Side-Chain Swaps in a Nanobody Against a Streptomyces Acyl Carrier Protein

Target, acyl carrier protein from Streptomyces: MASDREELLTQLTEFVQERLLSEPDPQGLAPDTPLLEWGILTSMNTAQLLTYIRDELGTNIPPTELTGTNFQNLDSITDLVLTLR

Starting nanobody, numbered sequentially along the chain: QVQLQESGGGLVQSGGSLRLSCAASRNILSLNAMGWYRQAPGNQRELVASIASSGSTHYVDSVKGRFTISRDIAENTVYLQMNSLNPEDTAVYYCKGIMQEGDKAVSYWGKGTQVTVSS

Co-folded model of the target and the binder:
Amino acid sequence: MASDREELLTQLTEFVQERLLSEPDPQGLAPDTPLLEWGILTSMNTAQLLTYIRDELGTNIPPTELTGTNFQNLDSITDLVLTLR
Amino acid sequence: QVQLQESGGGLVQSGGSLRLSCAASRNILSLNAMGWYRQAPGNQRELVASIASSGSTHYVDSVKGRFTISRDIAENTVYLQMNSLNPEDTAVYYCKGIMQEGDKAVSYWGKGTQVTVSS
């Protein structure tokens, strides 16, 4: 069985590939890809991600955790969600 | 649609230098970011360096101090200056660009240019 972290990382990766990119980019999206610098994650679509995390993954991220460090890449987002579970 | 064309790859001795170029078919300031990835045989493609439309740059640790990303806005070209090359830098280097299209990002890739560093 995949670990809880592996499963969560997979779910978040699929969300980015399916919802934030117009076509999947498996070669350009790794857990350490800098989502903010590449403009994959923006202020506009961060709300979509937070809604997904709340509604599908069951985690509310408090506003104090909405930082560039926490949302830098898929690894940091995954770790944040795990911490808040 | 954006077309990206890399050039400048080749064979170089360890300790040598190369400069890669990536020409874009559109104004590079209209892209969120551009950058360089590399893929060695048997490995996944990895980010090397990027430059945002703002001019902010990012480098992975393994190339800091040796590689410099830059751009010429008038020529719609991004460069990667690679100094102090070692055999571990051997890879196909790909240019990537990201353009915002509505609330989604669109990725564009070049075809790649081979860099081979001999010992």

All structures and changes in binding here are computed predictions, and none has been checked by measurement.

1. The first design is His58→Tyr, in the binder's CDR2, where histidine rests against the target's Glu37. The predicted effect is that binding gets weaker. The modelled complex is too uncertain to give contacts, but a larger, neutral ring may suit this acidic neighborhood poorly.

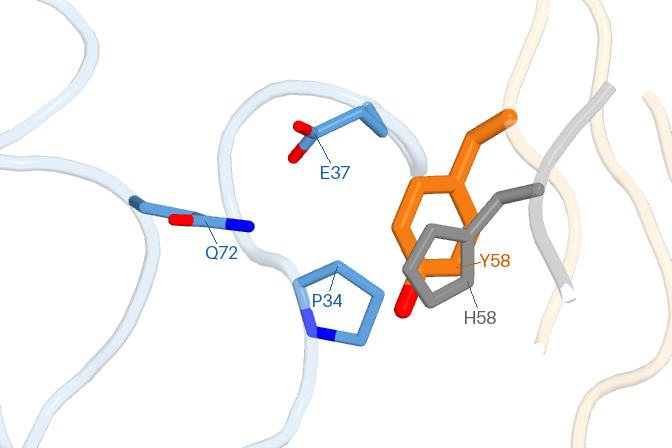
His58→Tyr near the target's Pro34 and Glu37, with the old side chain gray, the new one orange and target residues blue. Dashes in these pictures mark polar contacts in a single prediction; the text counts only contacts that most of the models share.

2. Ala105→Ile changes a CDR3 residue that touches the target's Ile40 and forms backbone-to-backbone hydrogen bonds with its Leu20 and Ser22. The swap makes predicted binding weaker. No reliable placement emerges; a branched side chain may crowd a spot where the two backbones meet.

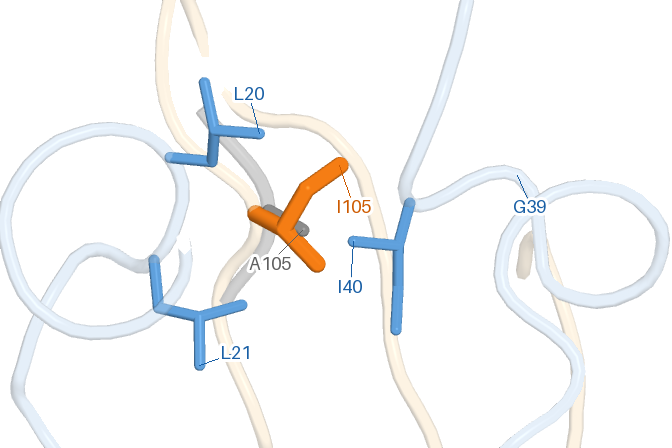
Ala105→Ile beside the target's Leu20, Leu21 and Ile40.

3. Lys96→Gln alters a CDR3 lysine that forms a salt bridge with the target's Asp25, hydrogen-bonds to the Gly28 backbone and touches Trp38. Relative to the best design so far, the predicted association weakens. The new contacts are uncertain, but neutral glutamine cannot form the salt bridge, a plausible cost.

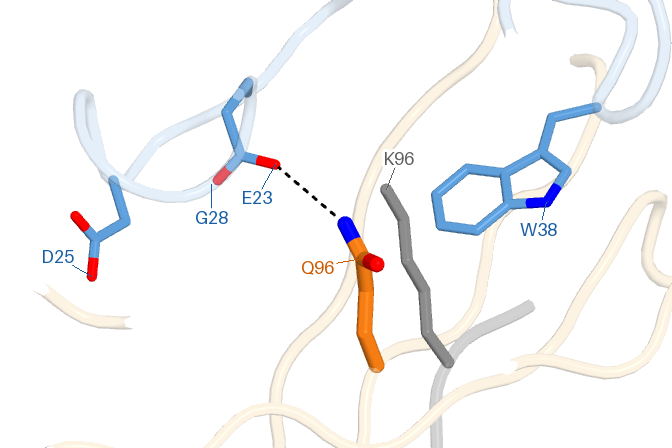
Lys96→Gln with the target's Asp25, Gly28 and Trp38.

4. Ala105→Val returns to the alanine that pairs with the backbone of the target's Leu20 and Ser22. This design is predicted to be strongly affinity-lowering. It has no dependable modelled arrangement. Valine, like isoleucine, branches right next to the backbone, which may be awkward here.

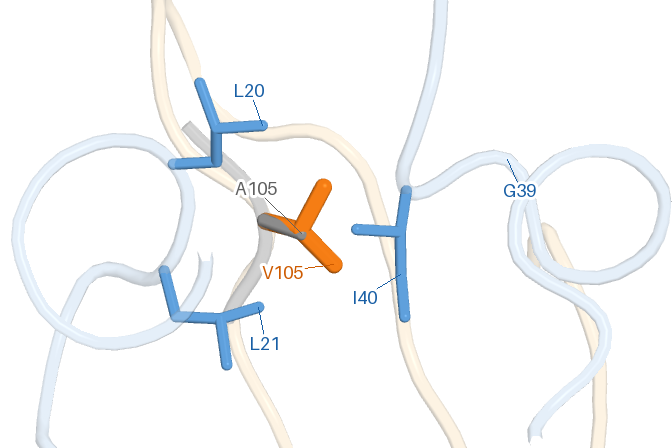
Ala105→Val beside the target's Leu20, Leu21 and Ile40.

5. Gly97→Asp adds a side chain at a CDR3 position that only grazes the target's Trp38. Against the best design so far, it roughly ties on predicted affinity and is not kept. The aspartate finds no lasting partner, which may explain the tolerance. Elsewhere, the binder's Asp103 gains a backbone hydrogen bond to Asn45, while its Asn32, Lys96 and Ile98 lose contact with Gly39, Trp38 and Ile40, respectively.

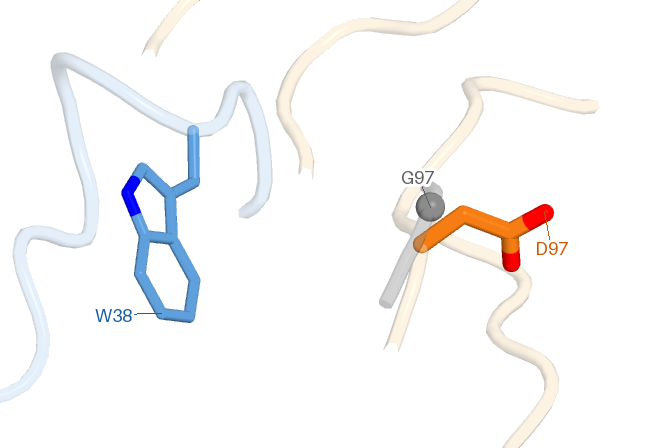
Gly97→Asp near the target's Trp38.

6. Gln100→Tyr replaces a CDR3 glutamine that brushes the target's Gly39 and Thr42. The predicted effect is that binding gets weaker. The binder cannot be placed with confidence; perhaps a rigid aromatic ring fits poorly against this target loop.

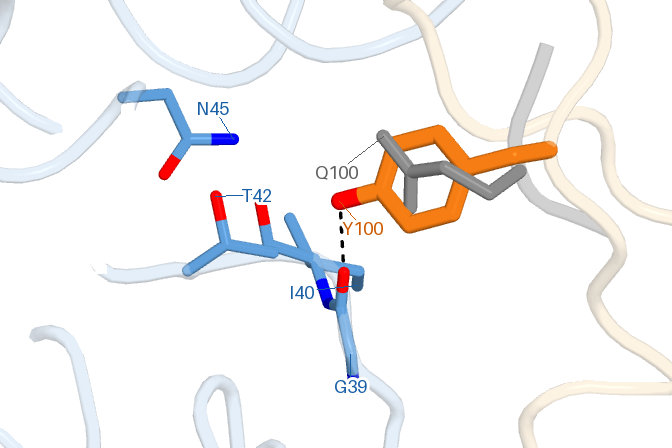
Gln100→Tyr near the target's Gly39 and Thr42.

7. Val106→Pro changes a CDR3 residue in marginal contact with the target's Ser22. The swap makes predicted binding much weaker. No trustworthy structure results, but proline restricts the backbone and could distort the binder's neighboring Ala105 and Ser107, both of which hydrogen-bond to the target.

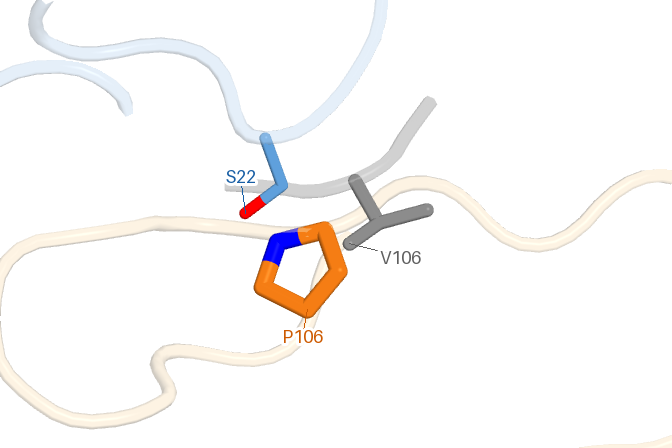
Val106→Pro near the target's Ser22.

8. His58→Lys revisits the CDR2 histidine lying against the target's Glu37. Relative to the best design so far, the predicted association strengthens, and Lys58 is carried forward. The lysine forms a salt bridge with the target's Asp32 and lies against Pro34. A flexible, positive side chain probably suits this acidic patch in a way tyrosine does not. Meanwhile, the binder's Asn32 shifts from Gly39 to Trp38, and its Tyr37 and Lys96 lose contact with Trp38.

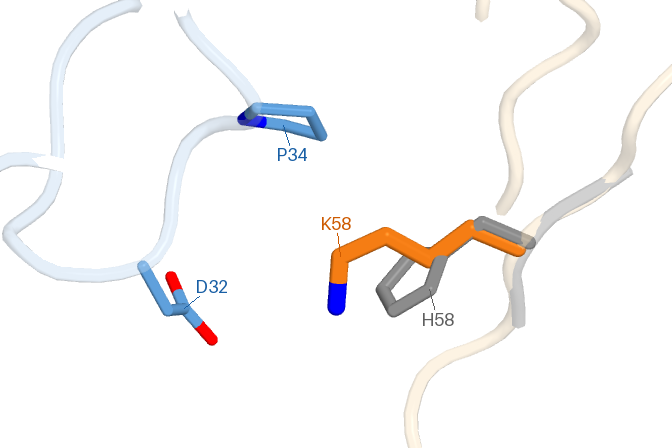
His58→Lys with the target's Asp32 and Pro34, the old binder laid onto the new pose.

9. Ala105→Ile is now tried alongside Lys58, again replacing the alanine that touches the target's Ile40 and pairs with Leu20 and Ser22. The design is predicted to be strongly affinity-lowering. Isoleucine keeps those contacts and adds Leu21. The binder's Asn32, Ser50 and Lys104 gain hydrogen bonds, though Asn32 leaves the target's Trp38 and Lys104 leaves Leu20. These contacts do not explain the loss, but every branched swap here fares worse, suggesting that a small residue fits best.

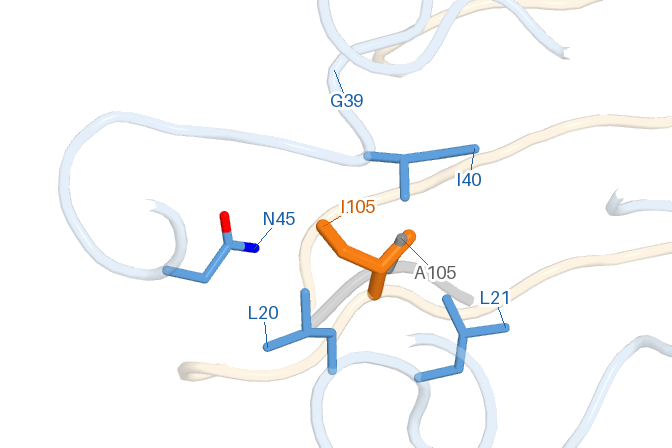
Ala105→Ile among the target's Leu20, Leu21, Gly39 and Ile40.

10. Asp103→Ile changes a CDR3 residue whose backbone, in the best design so far, hydrogen-bonds to the target's Asn45. The variant loses on predicted affinity. That bond survives, and isoleucine touches Gln48. The binder's Lys96 gains a salt bridge with Glu23 and its Asn32 moves from Trp38 to Gly39, while its framework residues Tyr37 and Arg45 lose packing against Gly28 and Gln27. Losing aspartate's charge may matter, though the contacts give no clear cause.

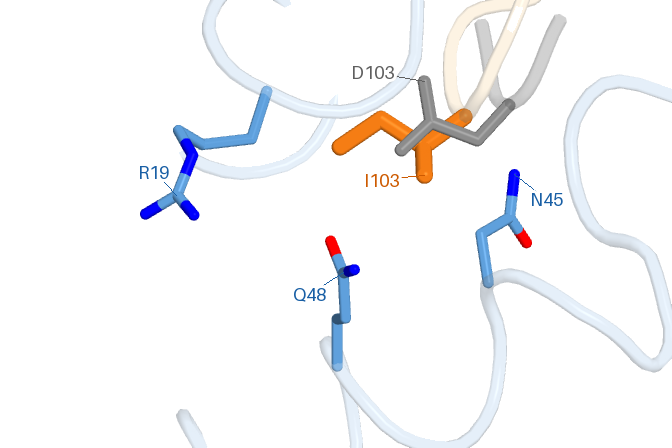
Asp103→Ile with the target's Arg19, Asn45 and Gln48.

11. Ser107→Asn enlarges a CDR3 serine that both hydrogen-bonds to and nestles against the target's Asp25. The expected effect is that binding gets much weaker. Asparagine keeps the hydrogen bond but loses the close packing. The binder's Trp109 also loses Gly28, while its Asn32 regains Gly39. The space around Asp25 may favor a side chain as short as serine.

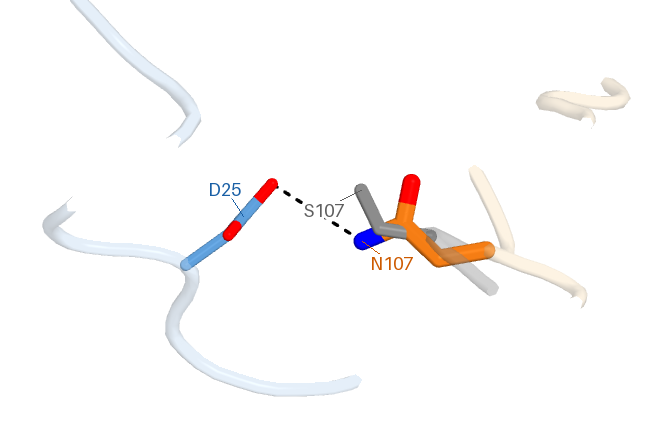
Ser107→Asn beside the target's Asp25.

12. Ile98→Arg replaces a CDR3 isoleucine that sits against the target's Trp38 and Ile40. The swap makes predicted binding much weaker. The resulting structure is uncertain, but a long, charged side chain is probably a poor match for this hydrophobic patch.

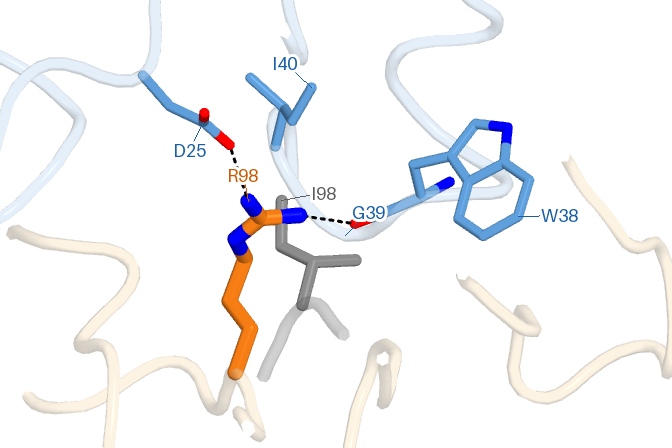
Ile98→Arg near the target's Trp38 and Ile40.

13. Ser50→Glu alters a small CDR2 residue in contact with the target's Trp38. Relative to the best design so far, the predicted association weakens greatly. With no reliable arrangement to inspect, a reasonable inference is that glutamate crowds the tryptophan and brings negative charge to an already acidic surface.

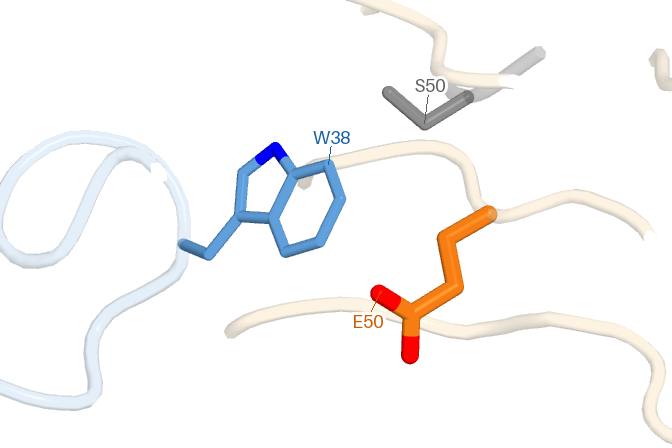
Ser50→Glu beside the target's Trp38.

14. Asp103→Ser again replaces the aspartate whose backbone bonds to the target's Asn45. This design is predicted to be strongly affinity-lowering. The bond remains and no other contacts change, so they offer no explanation. Serine and isoleucine both remove the carboxylate, which might help shape CDR3 or provide a longer-range attraction.

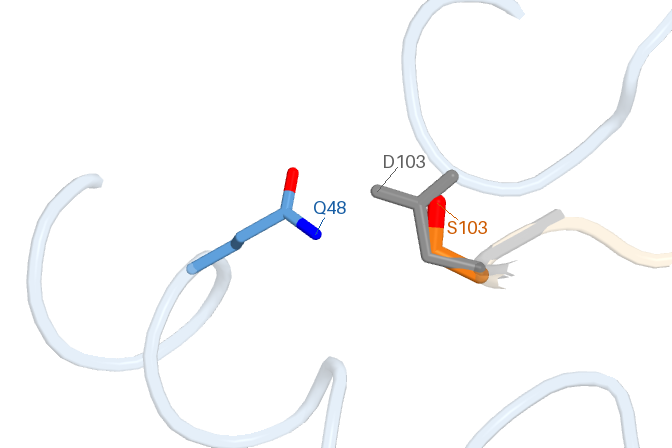
Asp103→Ser near the target's Gln48.

15. Ser107→Asp changes the serine hydrogen-bonded to the target's Asp25. Against the best design so far, it loses heavily on predicted affinity. The binder finds no convincing placement. Aspartate shares asparagine's extra bulk and would probably also be repelled by Asp25.

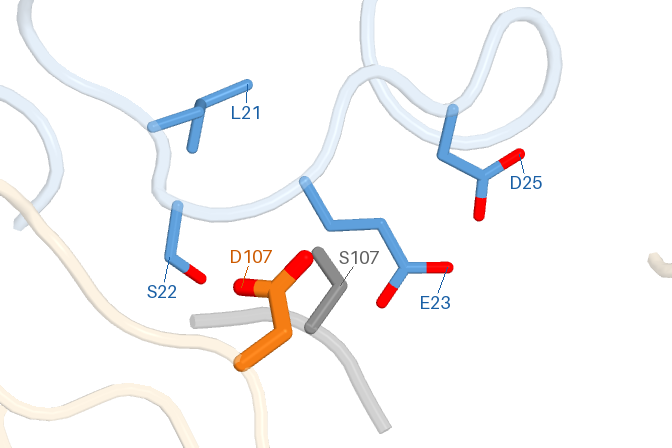
Ser107→Asp near the target's Glu23 and Asp25.

16. Gln100→Arg returns to the glutamine that only skims the target's Gly39 and Thr42. The predicted effect is that binding gets stronger, and Arg100 is kept. Arginine lies against both residues and hydrogen-bonds to the Gly39 backbone. Its long, flexible chain can probably follow the loop and reach a backbone carbonyl more readily than tyrosine's ring.

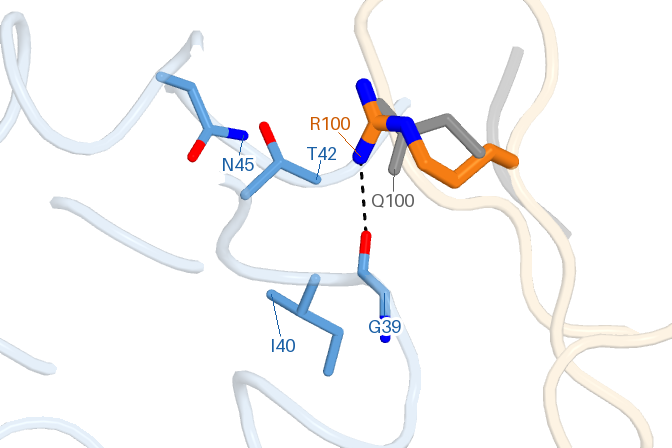
Gln100→Arg with the target's Gly39 and Thr42.

The best design overall is His58→Lys/Gln100→Arg. It is predicted to bind far better than the starting nanobody, with moderate confidence in the modelled interface.

Final sequence: QVQLQESGGGLVQSGGSLRLSCAASRNILSLNAMGWYRQAPGNQRELVASIASSGSTKYVDSVKGRFTISRDIAENTVYLQMNSLNPEDTAVYYCKGIMREGDKAVSYWGKGTQVTVSS

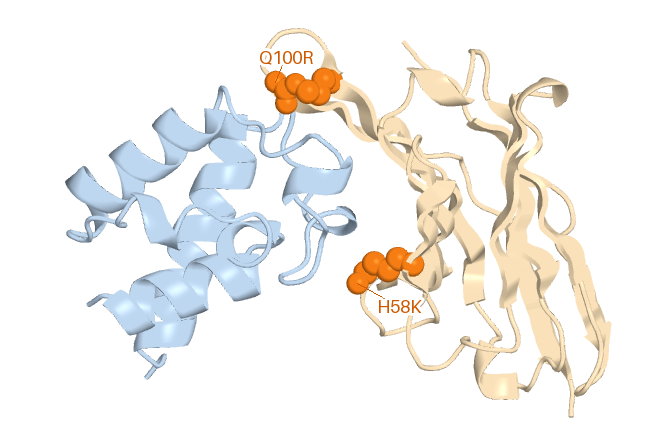
The final complex, with the target pale blue, the binder pale orange and the changed side chains, Lys58 and Arg100, as orange spheres.

The predictions favor a binder that covers the target's Trp38 and Ile40 with uncharged side chains, notably hydrophobic Ile98 and small Ser50, supported by Asn32, Ala33 and Leu47. The target's Asp25 is best met by positive Lys96 and short, polar Ser107, with a further hydrogen bond from Trp109. Along the target's Leu20 to Ser22, the preference is for backbone pairing through a small Ala105. Binder framework residues Tyr37 and Arg45 add contacts at Gly28 and Gln27.

Long, flexible, positive side chains are favored at binder positions 58 and 100. Arg100 bonds to the target's Gly39 backbone, and Lys58 lies against Pro34. Its salt bridge to Asp32 is absent from the final model, however, so that pairing is tentative.

On the binder, the predictions argue against tyrosine at 58 or 100, branching at 105, proline at 106, and large charged residues at 50 or 98. They also favor keeping the charge at 96, the serine at 107 and, for reasons the contacts leave unclear, the aspartate at 103.